# Reshaping a nanobody against a putative pre-16S rRNA nuclease

Our starting design was a nanobody modelled against a largely helical patch of a putative pre-16S rRNA nuclease from Candidatus Daviesbacteria, possibly one domain of that protein. All structures and outcomes here came from computer prediction rather than measurement, and real binding may differ.

Target: MKYLGVDFGLKKIGLAISEGSFATPFEVLHIKNKKDALQKILQVVEKEEINEIIMGLPDSGIRFKILKFANKLRLIASVKIVEETLTSHNAKRQMIETGLGKKKRTEEDAYSAALILQDYLDNL

Starting nanobody: QVQLVESGGGLVRTGGSLRLSCAASGSISFNYIFKWYRQAPGLQREWIATITPDGIIVYASSVEGRFTGSRENEETVYLYLNNLEPEDTAVYYCEVRQGRNGPSYWGQGTQVTVSS

Predicted structure:
């Protein structure tokens, strides 16, 4: 079963991929708008033959935008939403900052997506 | 049961255009997902475009900007092939799925040949 982890953002979207129990950072998409984001994610889904999308849902001001975006994806892909608690979110941020160092911060969103996906896979 | 008929293929010169159509018949569904594929001789089938029930269209990067999909109604979609090159020569297939988890149906394909 092939999974795509998604860390949604308004300007950048982090992607991670897994074919088993281990999530790997995959890509950071730079997007112009929601239509562009949808097209780019669905391109990855089709090209990589993704079976299920795992999308993080933070307790933040963009929750509604994320849920609306997920519903559009559900027209052609299976999407599961993973709630992020404040404690879980802060722990993930600390791990990203500790693990990446300054030189690799441009990949931060892809590592965030990998942590979201890994947490989902660990709790199956 | 759903039957698909592709049409609109033919022989065209480099730089030319064609319109392919795909019409589904049989059981009526409002949730049809249409996909276009092509297969050149000796190559694997290549995904080209997906057209969602609400009219969102997603293209493979290889054809983005040159090919345009549209949905006429619940049962019929078009694929406009513009600025064709010899490398676009293939049999073009349509697939329809009844919802994302439903069964898939395929047409027989329509030949597109692009000459120099």
């Amino acid at each position: 079963m092939k999974y795509l982890g998604v860390d949604f953002g308004l300007k950048k979207i982090g992607l991670a991929i897994s074919e088993g129990s281990f999530a790997t950072p995959f890509e950071v998409l730079h997007i112009k708008n929601k239509k562009d984001a949808l097209q780019k994610i669905l391109q990855v889904v089709e090209k990589e033959e993704i079976n299920e999308i795992i999308m993080g849902l933070p307790d933040s001001g963009i929750r509604f935008k994320i849920l609306k975006f997920a519903n559009k994806l559900r027209l052609i892909a299976s999407v599961k939403i993973v709630e992020e608690t404040l404690t879980s979110h802060n722990a993930k941020r600390q791990m990203i900052e500790t693990g990446l160092g300054k030189k690799k911060r441009t990949e931060e969103d892809a590592y965030s997506a990998a942590l979201i996906l890994q947490d989902y896979l660990d709790n199956l | 049961q759903v039957q698909l008929v592709e049409s609109g293929g033919g022989l065209v010169r480099t730089g030319g255009s064609l319109r392919l159509s795909c019409a589904a018949s049989g059981s009526i569904s409002f949730n049809y997902i249409f996909k276009w594929y092509r297969q050149a001789p000796g190559l694997q089938r290549e995904w080209i475009a997906t057209i969602t029930p609400d009219g969102i269209i997603v293209y493979a990067s290889s054809v983005e900007g040159r090919f345009t999909g549209s949905r006429e109604n619940e049962e019929t979609v078009y694929l406009y092939l513009n600025n064709l090159e010899p490398e676009d020569t293939a049999v073009y297939y349509c697939e329809v799925r009844q919802g994302r988890n439903g069964p898939s149906y395929w047409g027989q394909g329509t030949q597109v040949t692009v000459s120099s």

Numbering runs sequentially along each chain, without an antibody scheme. The binder's CDR2 and nearby framework lay along the target helix carrying L38, Q39, L42, Q43 and E46. Binder K35 formed a salt bridge with E46, and binder T50 hydrogen-bonded to it. On a second stretch of the target, K72 paired with binder D54, while I76 met binder I33, T52 and R100.

Each round made replacements in the best design so far, the parent sequence, and was judged against it.

## 1. V58A/G99V

We begin with V58A/G99V, which was computed to be favorable. In CDR2, V58 had rested against target Q39, L42 and Q43, and alanine kept the last two. In CDR3, valine reached target L75, where glycine had held nothing steadily.

Binder T50 gained target L42 and binder I56 gained target K35 and Q39, although I33, I57 and R100 each lost a contact. A smaller residue at 58 may have let CDR2 settle closer while V99 added hydrophobic surface. Their contributions could not be separated, and both were carried forward.

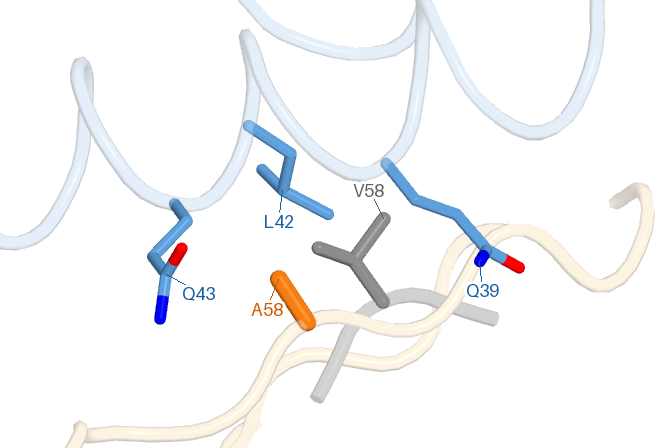
V58A beside target Q39, L42 and Q43, with the old side chain gray, the new one orange and target residues blue. Here and below, any dashes link polar atoms that lie close in one sampled model; the discussion ignores those that don't recur across predictions.

## 2. D54F/I57V/R100V

The D54F/I57V/R100V variant was predicted to bind worse. CDR2's D54 had both paired with target K72 and leaned on L75; phenylalanine kept only the L75 contact. V57 made a backbone hydrogen bond to target Q39, and V100 picked up A77 and S78. Those gains may not have offset losing the salt bridge and binder E64's hydrogen bond to Q43.

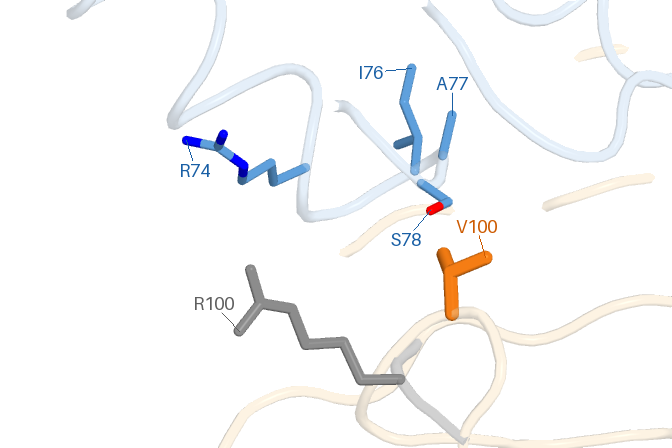
R100V with target R74, I76, A77 and S78.

## 3. N31P/N101S

N31P/N101S left predicted binding about the same. In CDR1, N31 had only grazed target L75, and proline made no lasting contact. Neither residue at CDR3 position 101 engaged the target. The parent sequence stayed.

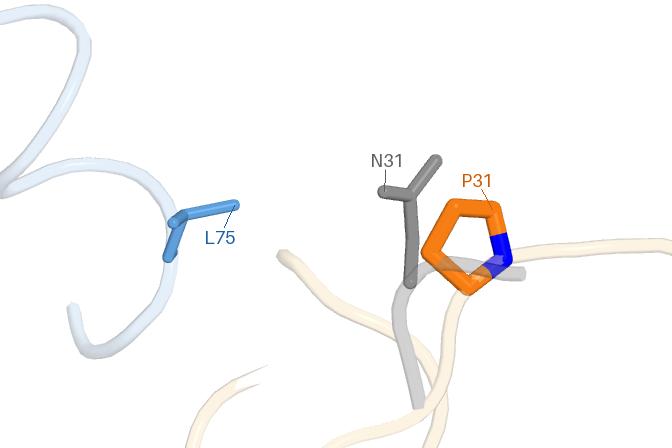
N31P and target L75.

## 4. D54L/I56Y

For D54L/I56Y, the computed effect was strongly unfavorable. Leucine retained target L75 but could not pair with K72. Tyrosine covered target K35, L38 and Q39, as isoleucine had. Binder T52 gained packing, but binder K35, T50 and E64 lost contacts along the E46 helix. Perhaps the larger ring shifted CDR2, though the missing charge could also have mattered.

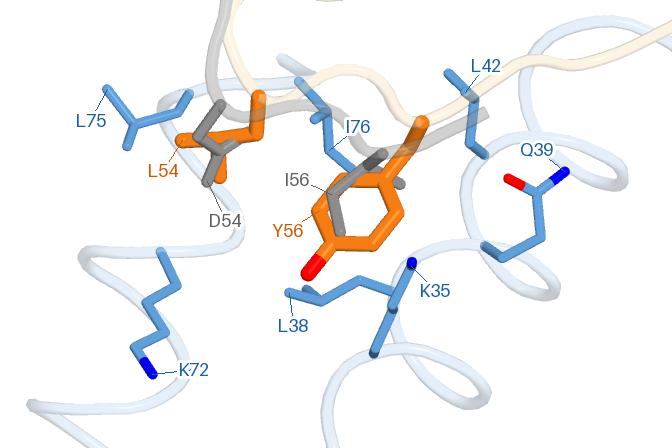
I56Y and D54L among target K35, L38, Q39, L42, K72, L75 and I76.

## 5. G55Y/A58Q/V99Q

With G55Y/A58Q/V99Q, the nanobody was predicted to bind far worse. The model could not place it reliably, leaving no new contacts to interpret. Previously, G55 had skimmed target K35 and Q39, A58 had sat against L42 and Q43, and V99 against L75. Crowding in CDR2 and a polar group beside L75 were both plausible causes.

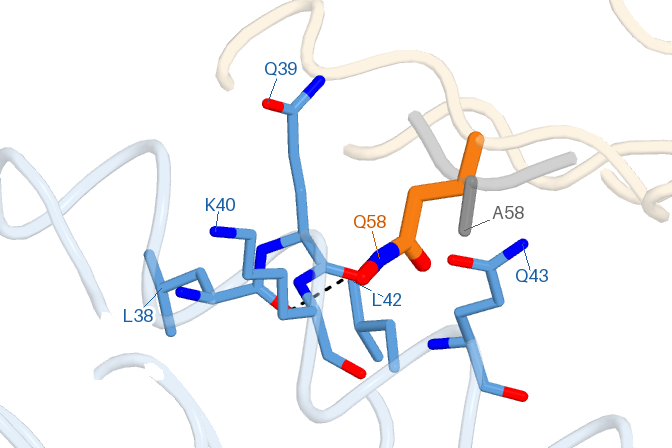
A58Q with target L38, Q39, K40, L42 and Q43.

## 6. A58P/Y59R

A58P/Y59R was computed to be highly unfavorable. Again, no dependable binding arrangement emerged. Binder A58 had nestled against target L42 and Q43, and the backbone of Y59 had hydrogen-bonded to Q43. Proline restricts the backbone and lacks an amide hydrogen, so it may have distorted this strand, but arginine's part remained unknown.

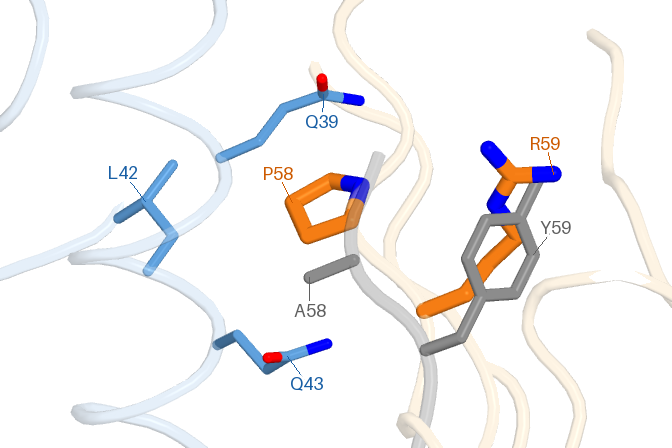
A58P and Y59R near target Q39, L42 and Q43.

## 7. I33L/G55D/R100A

Next came I33L/G55D/R100A, predicted to bind better. In CDR1, leucine brushed target L75 and I76, where isoleucine had brushed only L75. D55 held no stable contact, and A100 lightly met target S78, replacing an arginine that had been unengaged since round 1. Binder I57 regained its backbone hydrogen bond to Q39.

These small shifts hardly explained the gain. Both charge changes made the binder more negative, which might suit a surface bearing target K35, K72 and R74. All three replacements entered the parent sequence.

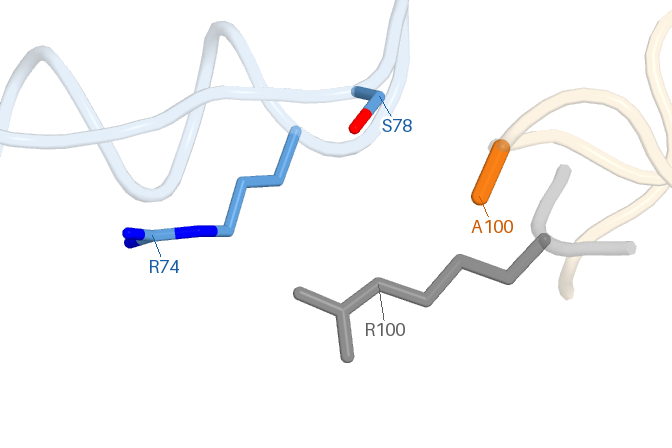
R100A with target R74 and S78.

## 8. I28L

I28L was computed to be essentially neutral and was not kept. Neither side chain at this CDR1 position had a steady hold on the target, so exchanging the isomers presumably altered little.

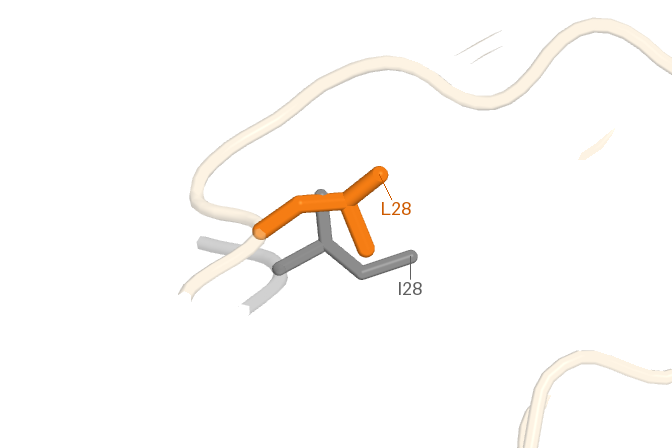
I28L, with no target residue near enough to draw.

## 9. N31D/Q98F

The prediction for N31D/Q98F was worse binding. Neither CDR1 position 31 nor CDR3 position 98 engaged the target, before or after. Yet binder K35 lost its packing on E46, and framework residues W47 and E64 lost contacts with Q43. The effect appeared indirect, and its route was unclear.

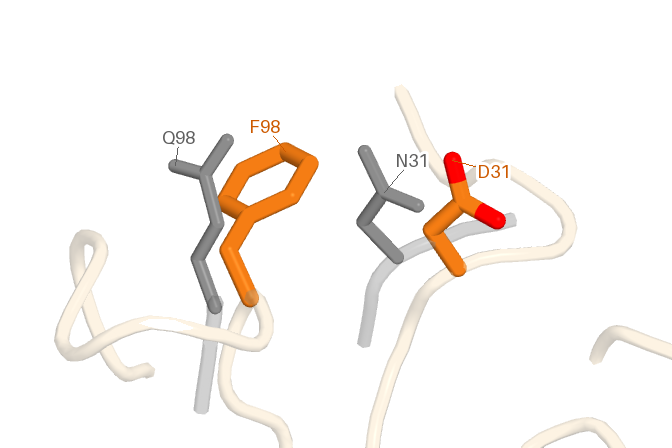
N31D and Q98F, with no target residue close enough to show.

## 10. P53S

On its own, P53S was computed to be favorable. Serine, like proline, only skimmed target L75. The differences lay elsewhere: binder I56 reached L42 and V99 reached I76, while I57 gave up its hydrogen bond to Q39. Releasing proline's constraint may have let CDR2 adjust and improved the hydrophobic fit. S53 joined the parent sequence.

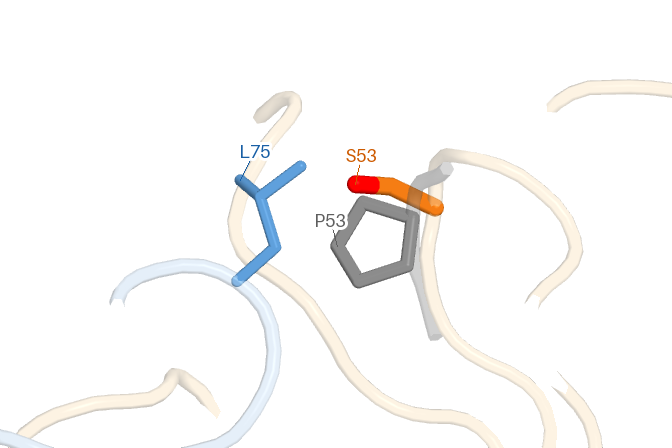
P53S next to target L75.

## 11. N101S

N101S, now alone, made no appreciable difference to predicted binding. As in round 3, neither small polar residue made a sustained target contact, and the parent sequence kept asparagine.

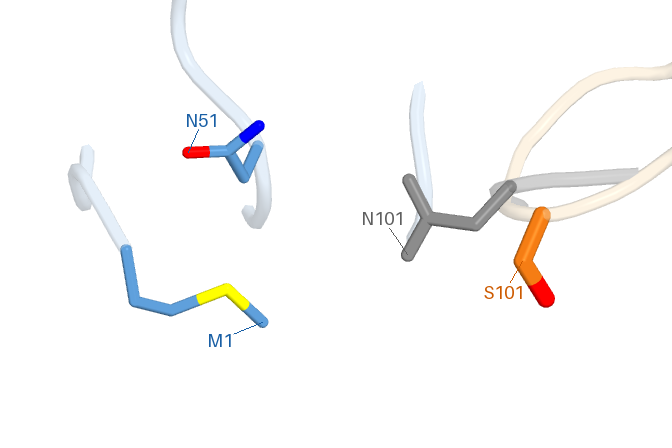
N101S with target M1 and N51.

## 12. F30G/D54S/Q98F

The combination F30G/D54S/Q98F was predicted to bind worse. CDR1's F30 had pressed against target L75, and glycine removed that contact. Serine at 54 lost the K72 salt bridge and only grazed L75, while F98 found no partner. Stripping two contacts from one hydrophobic side chain was a plausible cost, though no single replacement could be blamed.

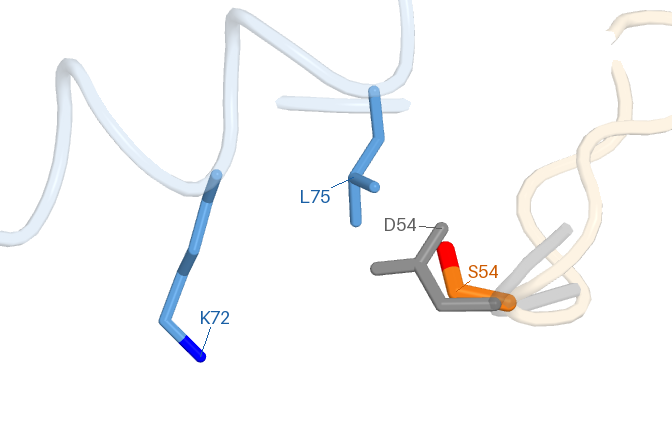
D54S beside target K72 and L75.

## 13. S53Y/D54G

S53Y/D54G was computed to be unfavorable. Tyrosine lost serine's light touch on target L75, and glycine abandoned both K72 and L75. Binder D55 formed a salt bridge with target K35, but I56 slipped off L42. The new ion pair apparently did not compensate for the lost packing and pairing.

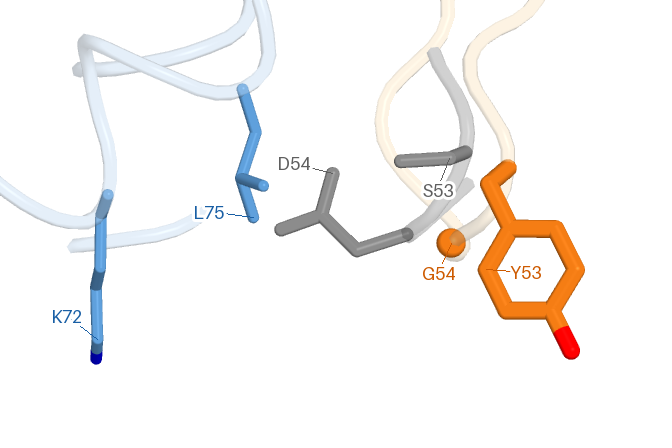
D54G and S53Y with target K72 and L75.

## 14. N31L/I57E/A58P

Much worse binding was predicted for N31L/I57E/A58P. L31 lost a faint contact with target L75, E57 brushed Q39 but no longer L42, and P58 lay against Q39 and L42 instead of L42 and Q43. Binder Y32 and A100 gained contacts around L75, while T50, D54 and I56 each lost packing. This suggested a shifted CDR2, with proline at 58 a suspect for the second time.

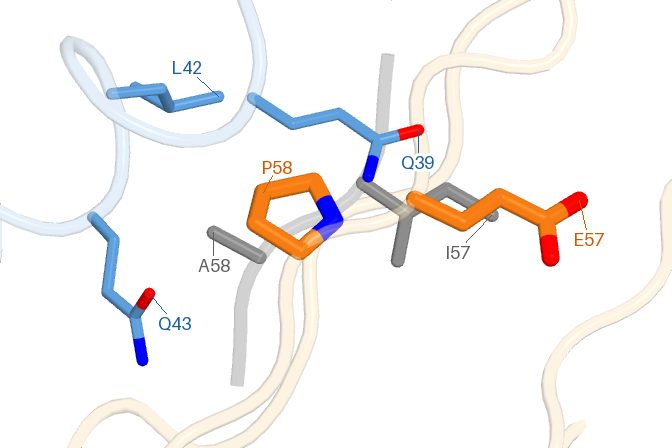
A58P and I57E alongside target Q39, L42 and Q43.

## 15. I57Y

The single replacement I57Y was computed to be very unfavorable. Isoleucine had only skirted target Q39 and L42, and tyrosine added merely a glancing contact with Q43. Meanwhile binder E64 lost its hydrogen bond to Q43, and V99 lost I76. The ring may have disturbed how CDR2 was supported, a reminder that a marginal contact does not make a position free to change.

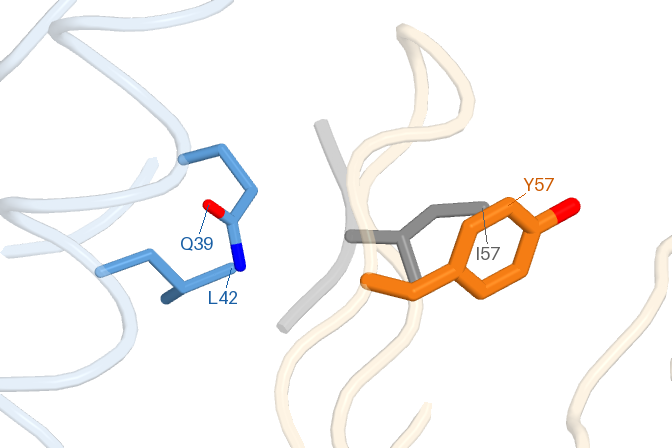
I57Y with target Q39 and L42.

## 16. L33F

Round 16 brought L33F, predicted to bind much worse. Phenylalanine lost leucine's light contacts with target L75 and I76. The I56 contact with L42 and the V99 contact with I76, both gained in round 10, also vanished. An aromatic ring here probably fitted poorly among the binder's loops.

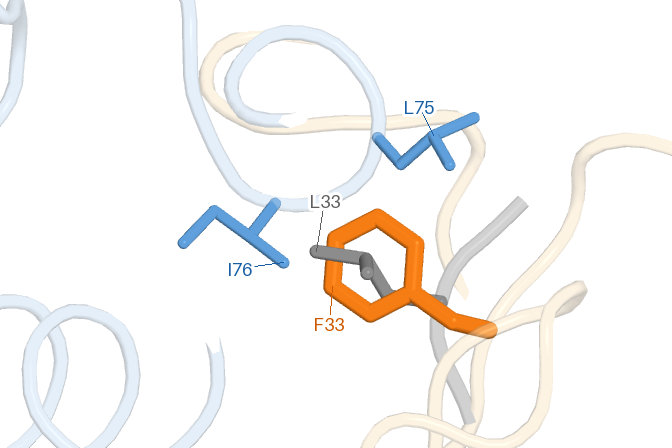
L33F near target L75 and I76.

## 17. T50W

T50W proved sharply unfavorable in the computation. No trustworthy placement of the binder remained. In CDR2, threonine had packed against target L42 and E46 while hydrogen-bonding to E46. Tryptophan removed that hydroxyl and likely overfilled a central part of the interface.

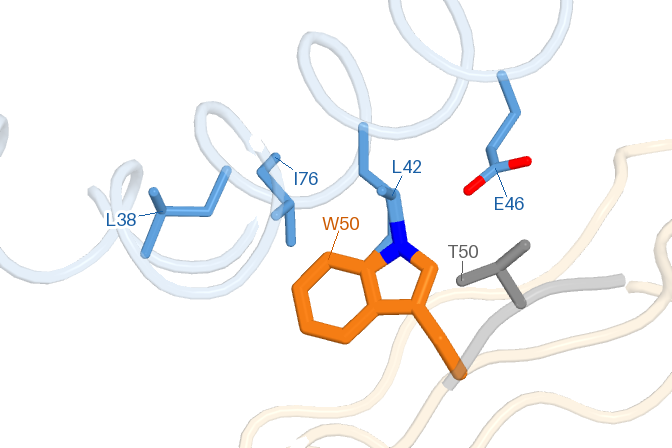
T50W among target L38, L42, E46 and I76.

## 18. T52S/D54S

T52S/D54S was predicted to bind about as well as the parent sequence, which was retained. S52 still brushed target L75 and I76 but no longer L42. S54 lost the K72 salt bridge and most of its hold on L75. Binder I56 traded L42 for I76, and I57 recovered its backbone bond to Q39.

The salt bridge was therefore dispensable in this setting, perhaps because the loop repacked. That cautions against blaming its loss alone for rounds 2, 4, 12 and 13.

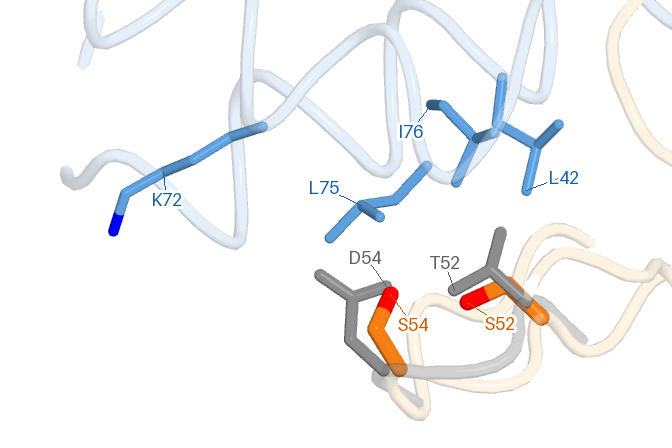
T52S and D54S with target L42, K72, L75 and I76.

## What the target wants

The best design came from round 10 and carried I33L/P53S/G55D/V58A/G99V/R100A. It was predicted to bind far better than the start, with a confidently modelled interface.

Final nanobody: QVQLVESGGGLVRTGGSLRLSCAASGSISFNYLFKWYRQAPGLQREWIATITSDDIIAYASSVEGRFTGSRENEETVYLYLNNLEPEDTAVYYCEVRQVANGPSYWGQGTQVTVSS

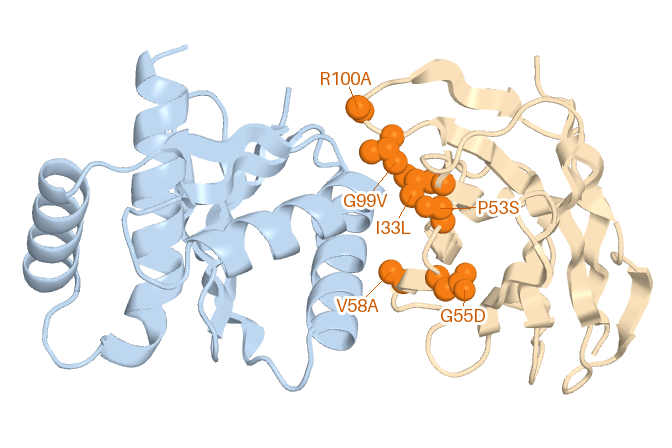
The final complex, with the target pale blue, the binder pale orange and side chains differing from the start as orange spheres.

The predictions favor a compact CDR2 against the target's Q39–E46 helix: threonine at binder position 50 for L42 and E46, isoleucine at 56 for K35, L38, Q39 and L42, and a small residue at 58. Polar anchors accompany that fit, with binder K35 pairing with E46, beside framework W47, and binder E64 and the Y59 backbone bonding to Q43.

At target L75, I76 and A77, the model favors hydrophobic cover from binder F30 and V99, with leucine at 33 and serine rather than proline at 53. Aspartate at 54 complements target K72, although serine was tolerated alongside T52S.

Above all, the predictions argue against aromatic bulk at binder positions 33, 50 and 57. Less certainly, because those replacements came in combinations, they also discourage rings at 53 through 56 and proline or glutamine at 58.